# A nanobody against a cyanobacterial EthD family reductase

A phenylalanine sits on a strand of our target, offering its ring to a binding site that spans helices, strands and a short loop. The target is an EthD family reductase from unclassified Cyanobacteriota, possibly a single domain of it.

Here is the target: MTVSFFAIYKVPADKAVFDAHYFGTHRQLAQAIPGLLDYRINRVVASQMGESDLHMIVELVFESHSALKAAMASPQAKVAAQDVLKFGGEVVRFYVTEPASGPVI

And here is the starting nanobody: QVQLVESGGGLVQAGGSLRLSCAASGRTSSIGAMGWFRQAPGKEREFVAAIFLYLDTTYYADSVKGRFTISRDNAKNTVYLQMNSLKPEDTAVYYCAAQLRRSGGLFPEDYQYWGQGTQVTVSS

A model of the two together, with the target as the first chain:
């Protein structure tokens, strides 16, 4: 059962500055994280139920909770984490998720 | 429903060290991250360091990186801030803060619980 690490970004003060750093520097750093099975970057383009305060939803997929923990302890993940503070620290939220198959027990 | 109590502040000479402690009590199982913030007179409260408890990931403000270390003791529900090579500009009230497991952020608005603060004064 795979697990995901989400980085969810609210609308930053300057979207163009945010995007330039993200795609010019941060994406390469995140791609280097070991054990990464998939890396999904989703720009928020619309909201169906009113105003959205979200700019970008990013998902990093790993094989297991153990794989995620090992990846986040790596030098590569530490470099990526430091870089987040340079462009997105004020607007980012981090979550760990797993696939849901039924009610919470 | 979470209470935070800081200790370890005081007066220290420049170049010295202090270790701050923050003990959490109450519904501590709901805590996803703990951190330290500081506020000098006439300035806004600023981020110092945080630790996310599930992944043990740590974050540091550039001004303290390499000098300060955040750590935790799960058995005691306590986080520590080891402050080395202290400078006069580190003088501030230091606040411990905690956020719920679903909050996920790095800055003050993401923290629901705050301590009363402990004074750190670094003399030149």
């Amino acid at each position: 059962m795979t697990v995901s690490f989400f980085a969810i970004y609210k609308v930053p003060a300057d979207k163009a500055v945010f995007d330039a750093h993200y795609f010019g520097t941060h994406r390469q750093l995140a791609q280097a994280i070991p054990g990464l099975l998939d890396y999904r970057i989703n720009r928020v383009v619309a909201s169906q139920m009113g105003e959205s305060d979200l700019h970008m939803i990013v998902e990093l997929v790993f094989e297991s909770h153990s794989a995620l923990k090992a990846a986040m302890a790596s030098p590569q993940a530490k470099v990526a984490a430091q870089d987040v503070l340079k462009f997105g620290g004020e607007v980012v939220r981090f979550y760990v998720t797993e696939p849901a198959s039924g009610p919470v027990i | 429903q979470v209470q935070l109590v800081e200790s370890g502040g005081g007066l220290v000479q420049a170049g010295g060290s202090l270790r701050l402690s923050c003990a959490a009590s109450g519904r501590t199982s709901s805590i996803g991250a703990m951190g330290w913030f500081r506020q000098a007179p006439g300035k806004e409260r600023e981020f110092v360091a945080a630790i996310f408890l599930y992944l043990d990931t740590t974050y540091y403000a550039d001004s303290v990186k390499g000098r300060f270390t955040i750590s935790r003791d799960n058995a005691k529900n306590t986080v520590y801030l080891q402050m080395n090579s202290l400078k006069p500009e580190d003088t501030a009230v230091y606040y411990c803060a905690a956020q719920l497991r679903r909050s996920g952020g790095l800055f003050p608005e993401d923290y629901q619980y705050w301590g009363q603060g402990t004074q750190v004064t670094v003399s030149s």

All structures are computed, and every change in binding comes from how a structure prediction model rates that variant's interface, so nothing here is measured. Numbering runs sequentially along each chain, without an antibody scheme, and swaps are always in the binder.

That phenylalanine is F94. At the start, the binder's CDR2 lies against it and the neighbouring helices, while CDR3 reaches along its strand to the target's G89 and E90. Each round modifies the best design so far, which we call the current lead.

## CDR3 and the strand

Round 1 swaps R to G at position 102, G to L at position 105 and F to L at position 107. Predicted affinity increases sharply, giving us a new lead.

The binder's R102 only grazes target Y95, so little is lost with it. Leucine at 105 puts a hydrophobic side chain on target L85 and V92, which glycine cannot do. Binder L107 keeps E90, while its neighbour L106 moves from F94 onto G89 and E90. Added burial plausibly helps, though the three swaps share the credit.

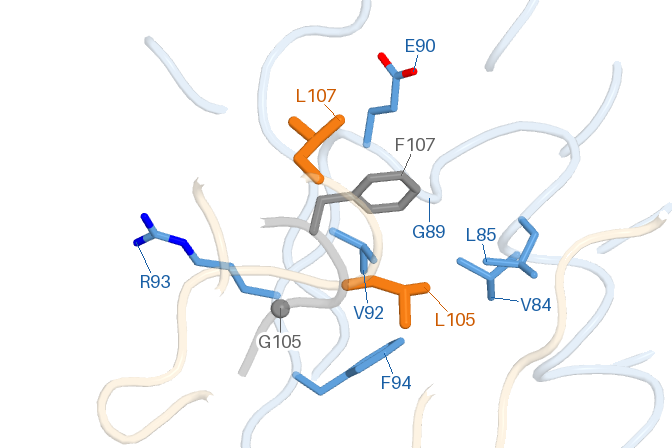
G to L at position 105 and F to L at position 107 near target L85, E90 and V92, with old side chains gray, new ones orange and target residues blue. Throughout, dashed lines are the polar contacts of just the one model drawn; the description keeps to bonds found in a majority of the models.

In round 2 we have Y to W at position 59 and L to I at position 106. Predicted affinity increases again, and this becomes the current lead.

Tryptophan keeps the tyrosine's contacts with target A81, L85 and F94, and its ring NH can donate the new hydrogen bond to A81's backbone. Isoleucine stays on G89 and E90. Elsewhere, binder F52 reaches target V96, and binder G104 forms a backbone hydrogen bond with target V92. We cannot separate the two swaps' contributions.

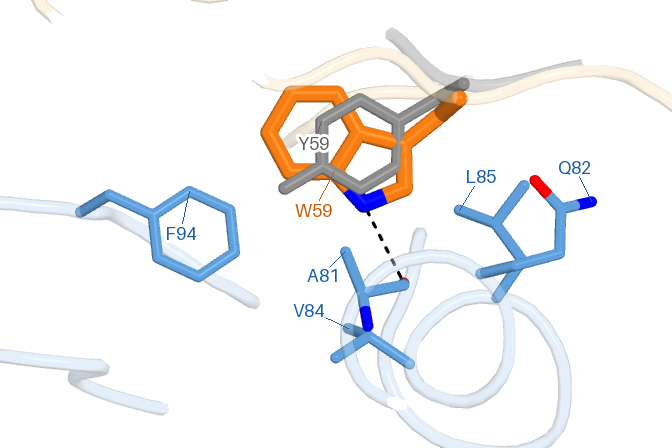
Y to W at position 59, beside target A81, L85 and F94.

## CDR2 and the helices

Round 3 brings Y to V at position 54 and L to K at position 107, and predicted affinity decreases.

The binder's Y54 hydrogen-bonds to target H65 and rests against K69 and V96. Valine, short and without a hydroxyl, merely brushes V96. Lysine at 107 still lies against target E90 but makes no salt bridge. The lost tyrosine contacts are the likelier cost.

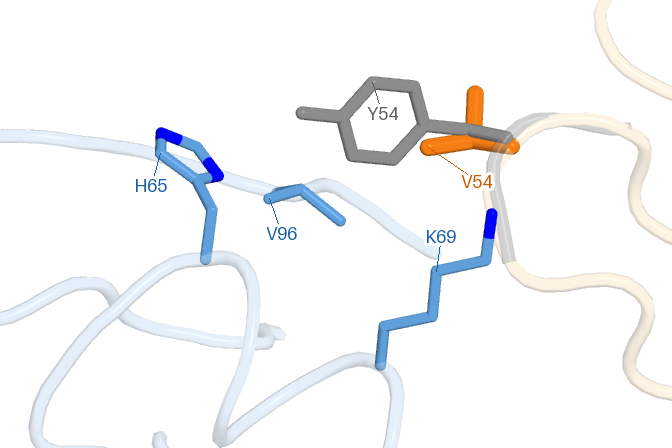
Y to V at position 54, with target H65, K69 and V96.

For round 4, take F to L at position 52, W to Y at position 59 and G to R at position 102. The result is a large decrease in predicted affinity.

Binder residue 52 trades target V96 for F94, and residue 59 keeps its packing but loses the bond to A81. The binder's G102, which in the current lead makes a backbone hydrogen bond to target R93, becomes an arginine with no stable contact. Binder G104's bond to V92 goes too, so both loops appear disturbed.

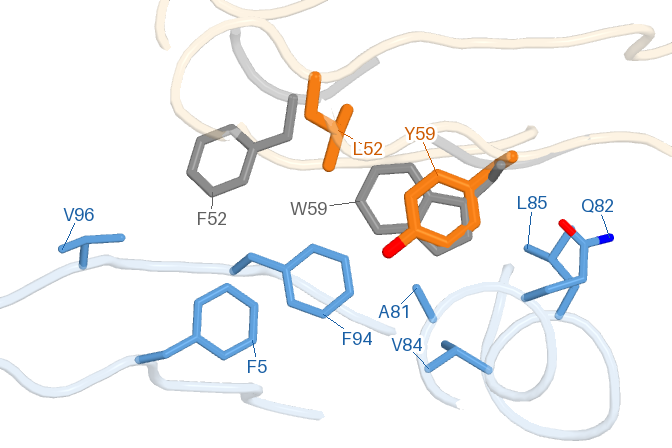
W to Y at position 59 and F to L at position 52, near target A81, F94 and V96.

## The loop and strand around V92

Round 5 combines T to R at position 57, L to G at position 105 and L to F at position 107. Predicted affinity decreases steeply, and the model cannot place the binder with confidence.

We can only say what is removed. In the current lead, binder L105 covers target V92 and F94 and bonds to G89 through its backbone, L107 lies on E90, and T57 scarcely meets the target. Losing the L105 side chain is one plausible cause.

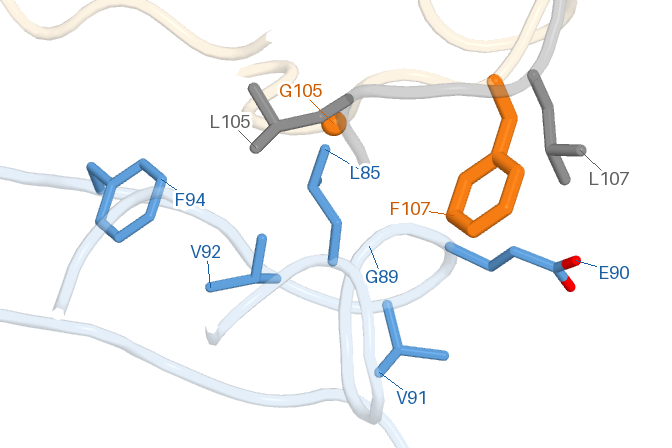
L to G at position 105 and L to F at position 107, laid onto the earlier design's pose near target E90, V92 and F94.

Round 6 makes G to Y at position 102, G to V at position 104 and I to T at position 106. Here predicted affinity decreases greatly.

Both binder glycines make backbone hydrogen bonds to the strand, at R93 and V92, and neither replacement keeps them. Tyrosine hardly reaches the target, while valine rests on E90 and V91. Threonine exchanges packing on the target loop for a hydrogen bond to G89's backbone. Glycine may allow a close approach that bulkier residues obstruct.

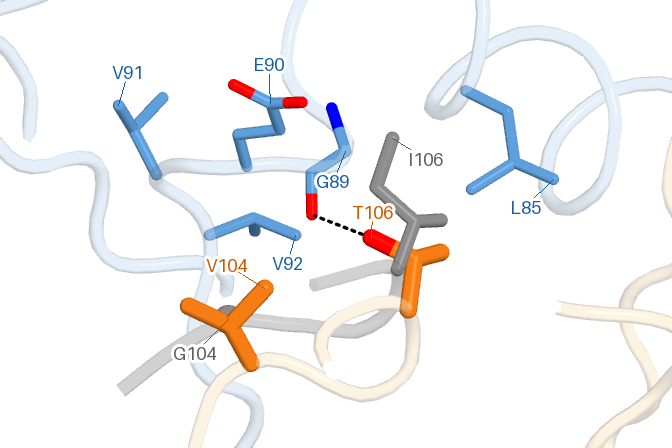
G to V at position 104 and I to T at position 106, beside target G89, E90, V91 and V92.

With W to L at position 59 and I to N at position 106, round 7 gives a decrease in predicted affinity.

Leucine retains target A81 and L85 but loses F94 and the hydrogen bond, suggesting that an aromatic ring spans this patch better. Asparagine leaves target G89 and E90 for L85, a hydrophobic partner ill suited to its amide.

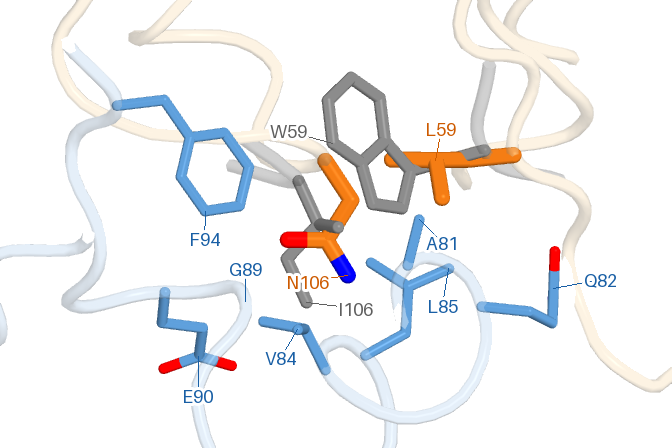
W to L at position 59 and I to N at position 106, around target A81, L85, E90 and F94.

Round 8 swaps G to R at position 102, L to G at position 105 and L to G at position 107. Predicted affinity decreases by a wide margin.

The arginine loses the bond to target R93 and just skims Y95. Without its leucines, CDR3 gives up their packing on V92, F94 and E90, and binder I106 slides to target L85 and V92. Those leucines may hold the loop in register.

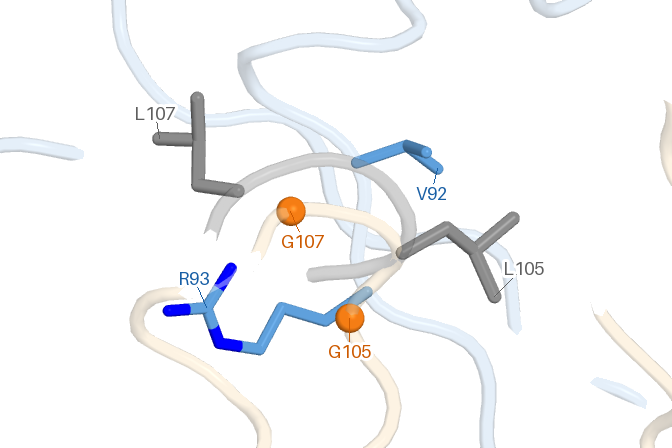
L to G at positions 105 and 107 near target V92 and R93, with the old binder laid onto the new pose.

Round 9 joins W to Y at position 59, G to R at position 102 and L to G at position 107, for a large decrease in predicted affinity.

Tyrosine preserves the packing at 59, without the bond to target A81. Arginine again forfeits the bond to R93, and glycine leaves E90. Its positive charge may also make arginine a poor neighbour for target R93.

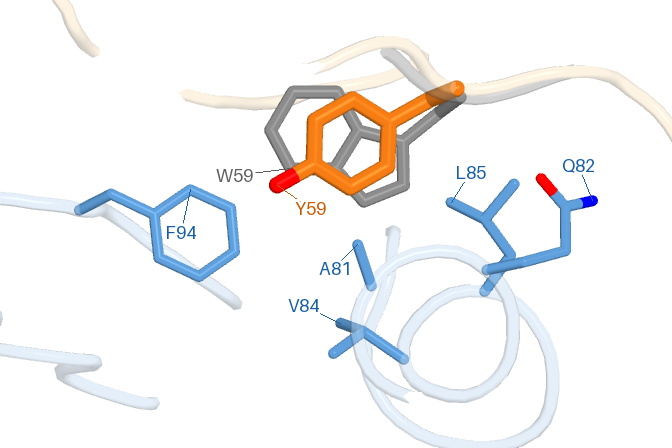
W to Y at position 59, against target A81, L85 and F94.

## The surfaces around H65 and M72

In round 10, the swaps are Y to E at position 54, S to E at position 103 and I to R at position 106. Predicted affinity decreases.

Binder E103 replaces glancing contacts with a salt bridge to target K10 and packing on R93. Binder R106 keeps G89 and E90 and adds a backbone bond. But E54, although still bonded to target H65, loses K69 and V96. Perhaps the new polar contacts cannot repay the missing ring.

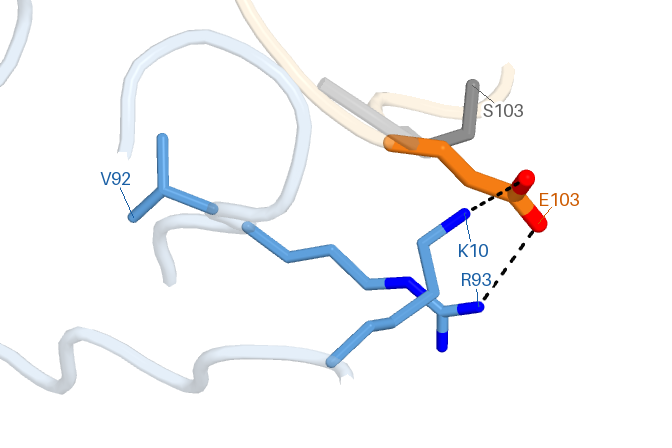
S to E at position 103, with target K10, V92 and R93.

Round 11 changes F to I at position 52, Y to K at position 54 and T to D at position 57. Predicted affinity decreases drastically, with no reliable placement of the binder.

Two rings that rest on target V96 disappear, one also the partner of H65, and two charges arrive. That could unsettle CDR2, but we have no dependable new contacts to check.

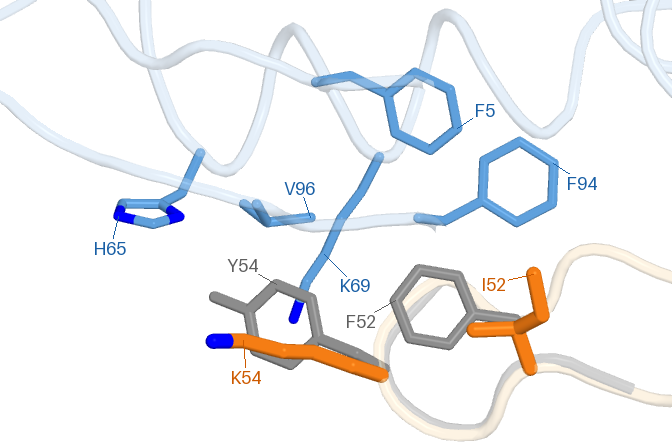
F to I at position 52 and Y to K at position 54, laid onto the earlier design's pose near target H65, K69 and V96.

Next, round 12 brings L to N at position 55, T to P at position 57 and I to K at position 106. The decrease in predicted affinity is large.

Binder L55 sits among target F5, L68, K69, M72 and V96, and asparagine keeps only K69 and M72. Proline gains packing on M72 but may constrain CDR2, while lysine stays on G89 and E90. No single swap can be blamed.

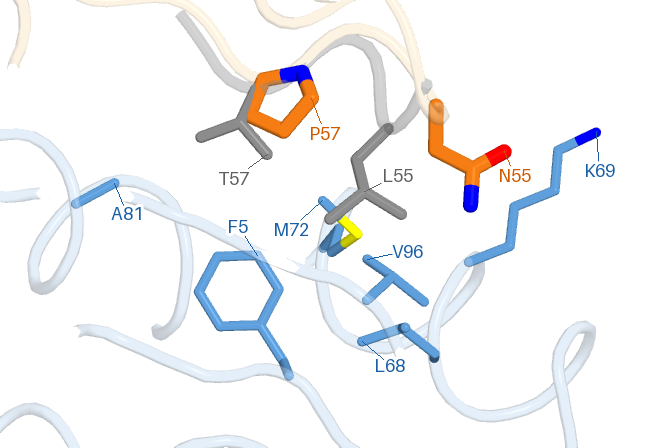
L to N at position 55 and T to P at position 57, near target F5, L68, K69 and M72.

## CDR3 beside F94 and E90

Round 13 pairs G to V at position 104 with L to G at position 105, and predicted affinity decreases sharply.

Valine reaches target F94 but loses the backbone bond to V92. Glycine at 105 barely meets G89 and V92. Binder D110 gains a salt bridge to target R93, apparently too little compensation. Moving the hydrophobic side chain one place along does not seem to substitute for L105.

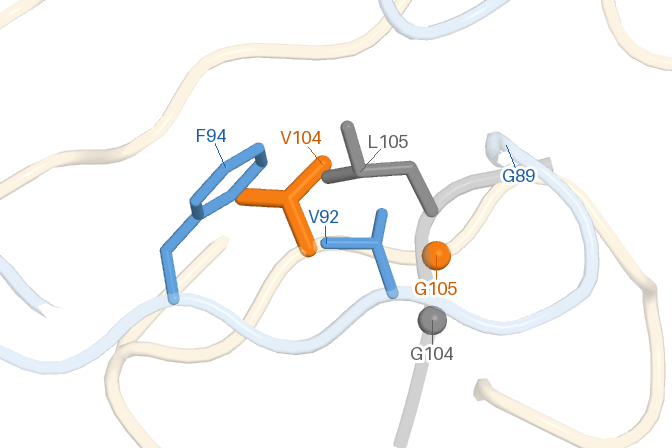
G to V at position 104 and L to G at position 105 near target G89, V92 and F94, with the old binder laid onto the new pose.

Round 14 makes T to S at position 57, T to S at position 58 and L to I at position 107. We see a large decrease in predicted affinity.

The threonines have only marginal contacts to lose, and isoleucine still meets target E90, so local contacts explain little. CDR3 does rearrange: binder S103 engages target F94, while G104 and L105 lose their backbone bonds and L105 leaves F94.

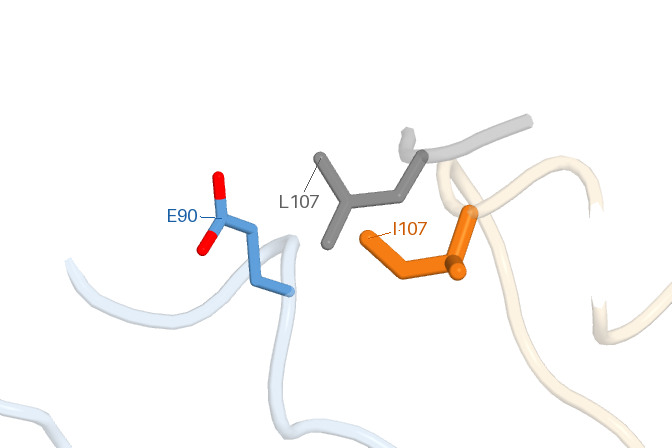
L to I at position 107, beside target E90.

## The F5 pocket and the L85 patch

Round 15 swaps L to D at position 55 and I to N at position 106. Predicted affinity decreases steeply.

Aspartate keeps target K69 and M72 but abandons F5, L68 and V96. Its short side chain probably holds a charge too near this hydrophobic pocket. Asparagine at 106 loses target E90, touching L85 and G89.

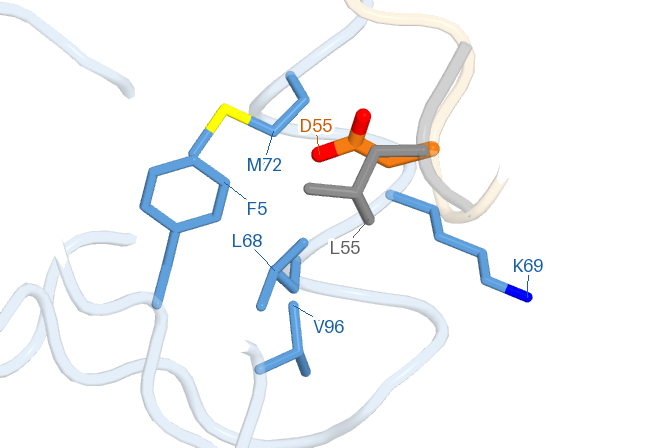
L to D at position 55, with target F5, L68, K69, M72 and V96.

Round 16 has L to F at position 55 and L to I at position 105. Predicted affinity decreases here too.

Phenylalanine keeps all the leucine's partners. Isoleucine covers target L85, V92 and F94, but its backbone bond to G89 is gone, as is binder G104's bond to V92. Shape may matter as well as hydrophobicity.

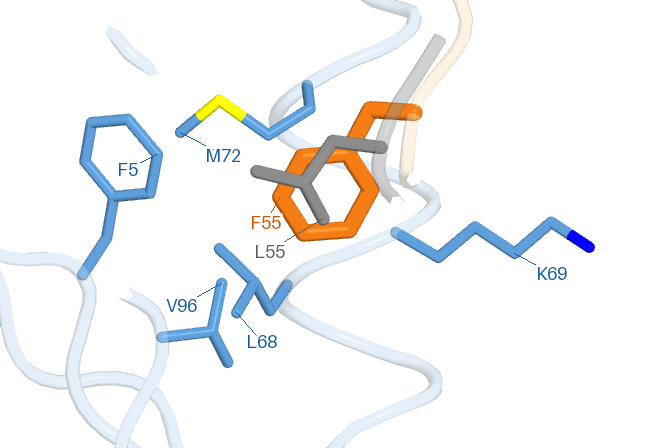
L to F at position 55, among target F5, L68, K69, M72 and V96.

For round 17, it is W to Y at position 59 and L to G at position 107, and predicted affinity decreases.

The bond to target A81 and residue 107's packing on E90 both vanish. This is round 9 without the arginine at 102, and the loss is smaller, which points to a separate cost for that arginine.

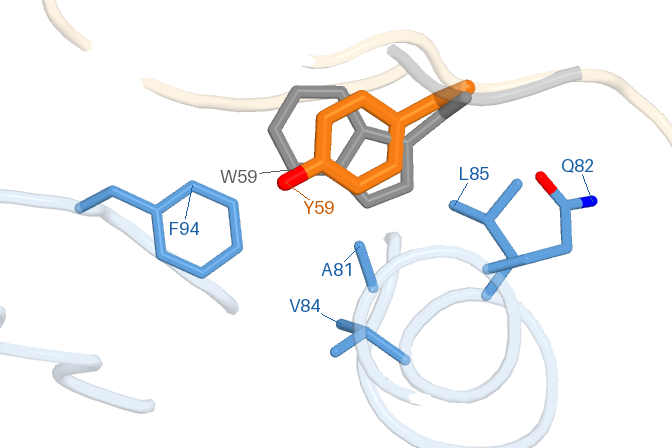
W to Y at position 59, near target A81, L85 and F94.

Round 18 combines L to E at position 55, W to Y at position 59 and I to V at position 106. Predicted affinity increases, and all three swaps enter the lead.

Glutamate keeps only target L68 and M72, tyrosine retains the packing on A81, L85 and F94, and valine stays on G89 and E90. Binder Y54 gains packing on H65, and L105 on L85, but the backbone bonds to V92 and G89 go. These contacts do not readily explain the gain. Glutamate's extra length may keep its charge clear of the pocket, but no swap is isolated.

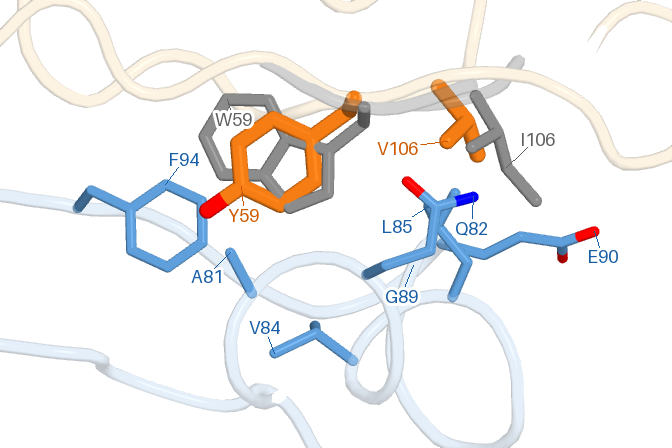
W to Y at position 59 and I to V at position 106, near target A81, L85, G89, E90 and F94.

## The whole interface

The round 18 design is the best overall, with a confidently modelled interface and predicted affinity far above the start. It carries E55, G102, L105, V106 and L107, with position 59 back at tyrosine.

Its sequence is: QVQLVESGGGLVQAGGSLRLSCAASGRTSSIGAMGWFRQAPGKEREFVAAIFLYEDTTYYADSVKGRFTISRDNAKNTVYLQMNSLKPEDTAVYYCAAQLRGSGLVLPEDYQYWGQGTQVTVSS

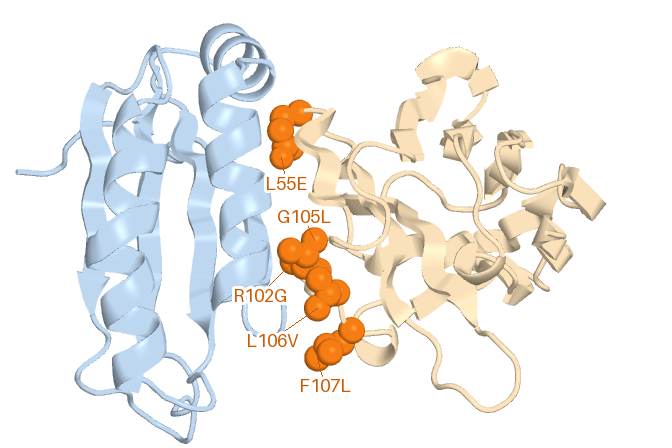
The final complex, with the target pale blue, the binder pale orange and side chains that differ from the start as orange spheres.

So what does this target want? Bearing in mind that swaps always come in groups, the predictions favor an aromatic CDR2: phenylalanine at 52 near target F94 and V96, tyrosine at 54 for H65, K69 and V96, and tyrosine or tryptophan at 59 across A81, L85 and F94. Position 55, against target L68 and M72, accepts leucine or, in the final combination, glutamate. Designs with asparagine, aspartate or phenylalanine there fare worse.

In CDR3, the predictions favor glycine at 102 and 104, leucine at 105 on target L85 and V92, valine or isoleucine at 106 on G89 and E90, and leucine at 107 on E90. They argue against bulk in place of those glycines, against stripping the leucines, and against polar residues at 106.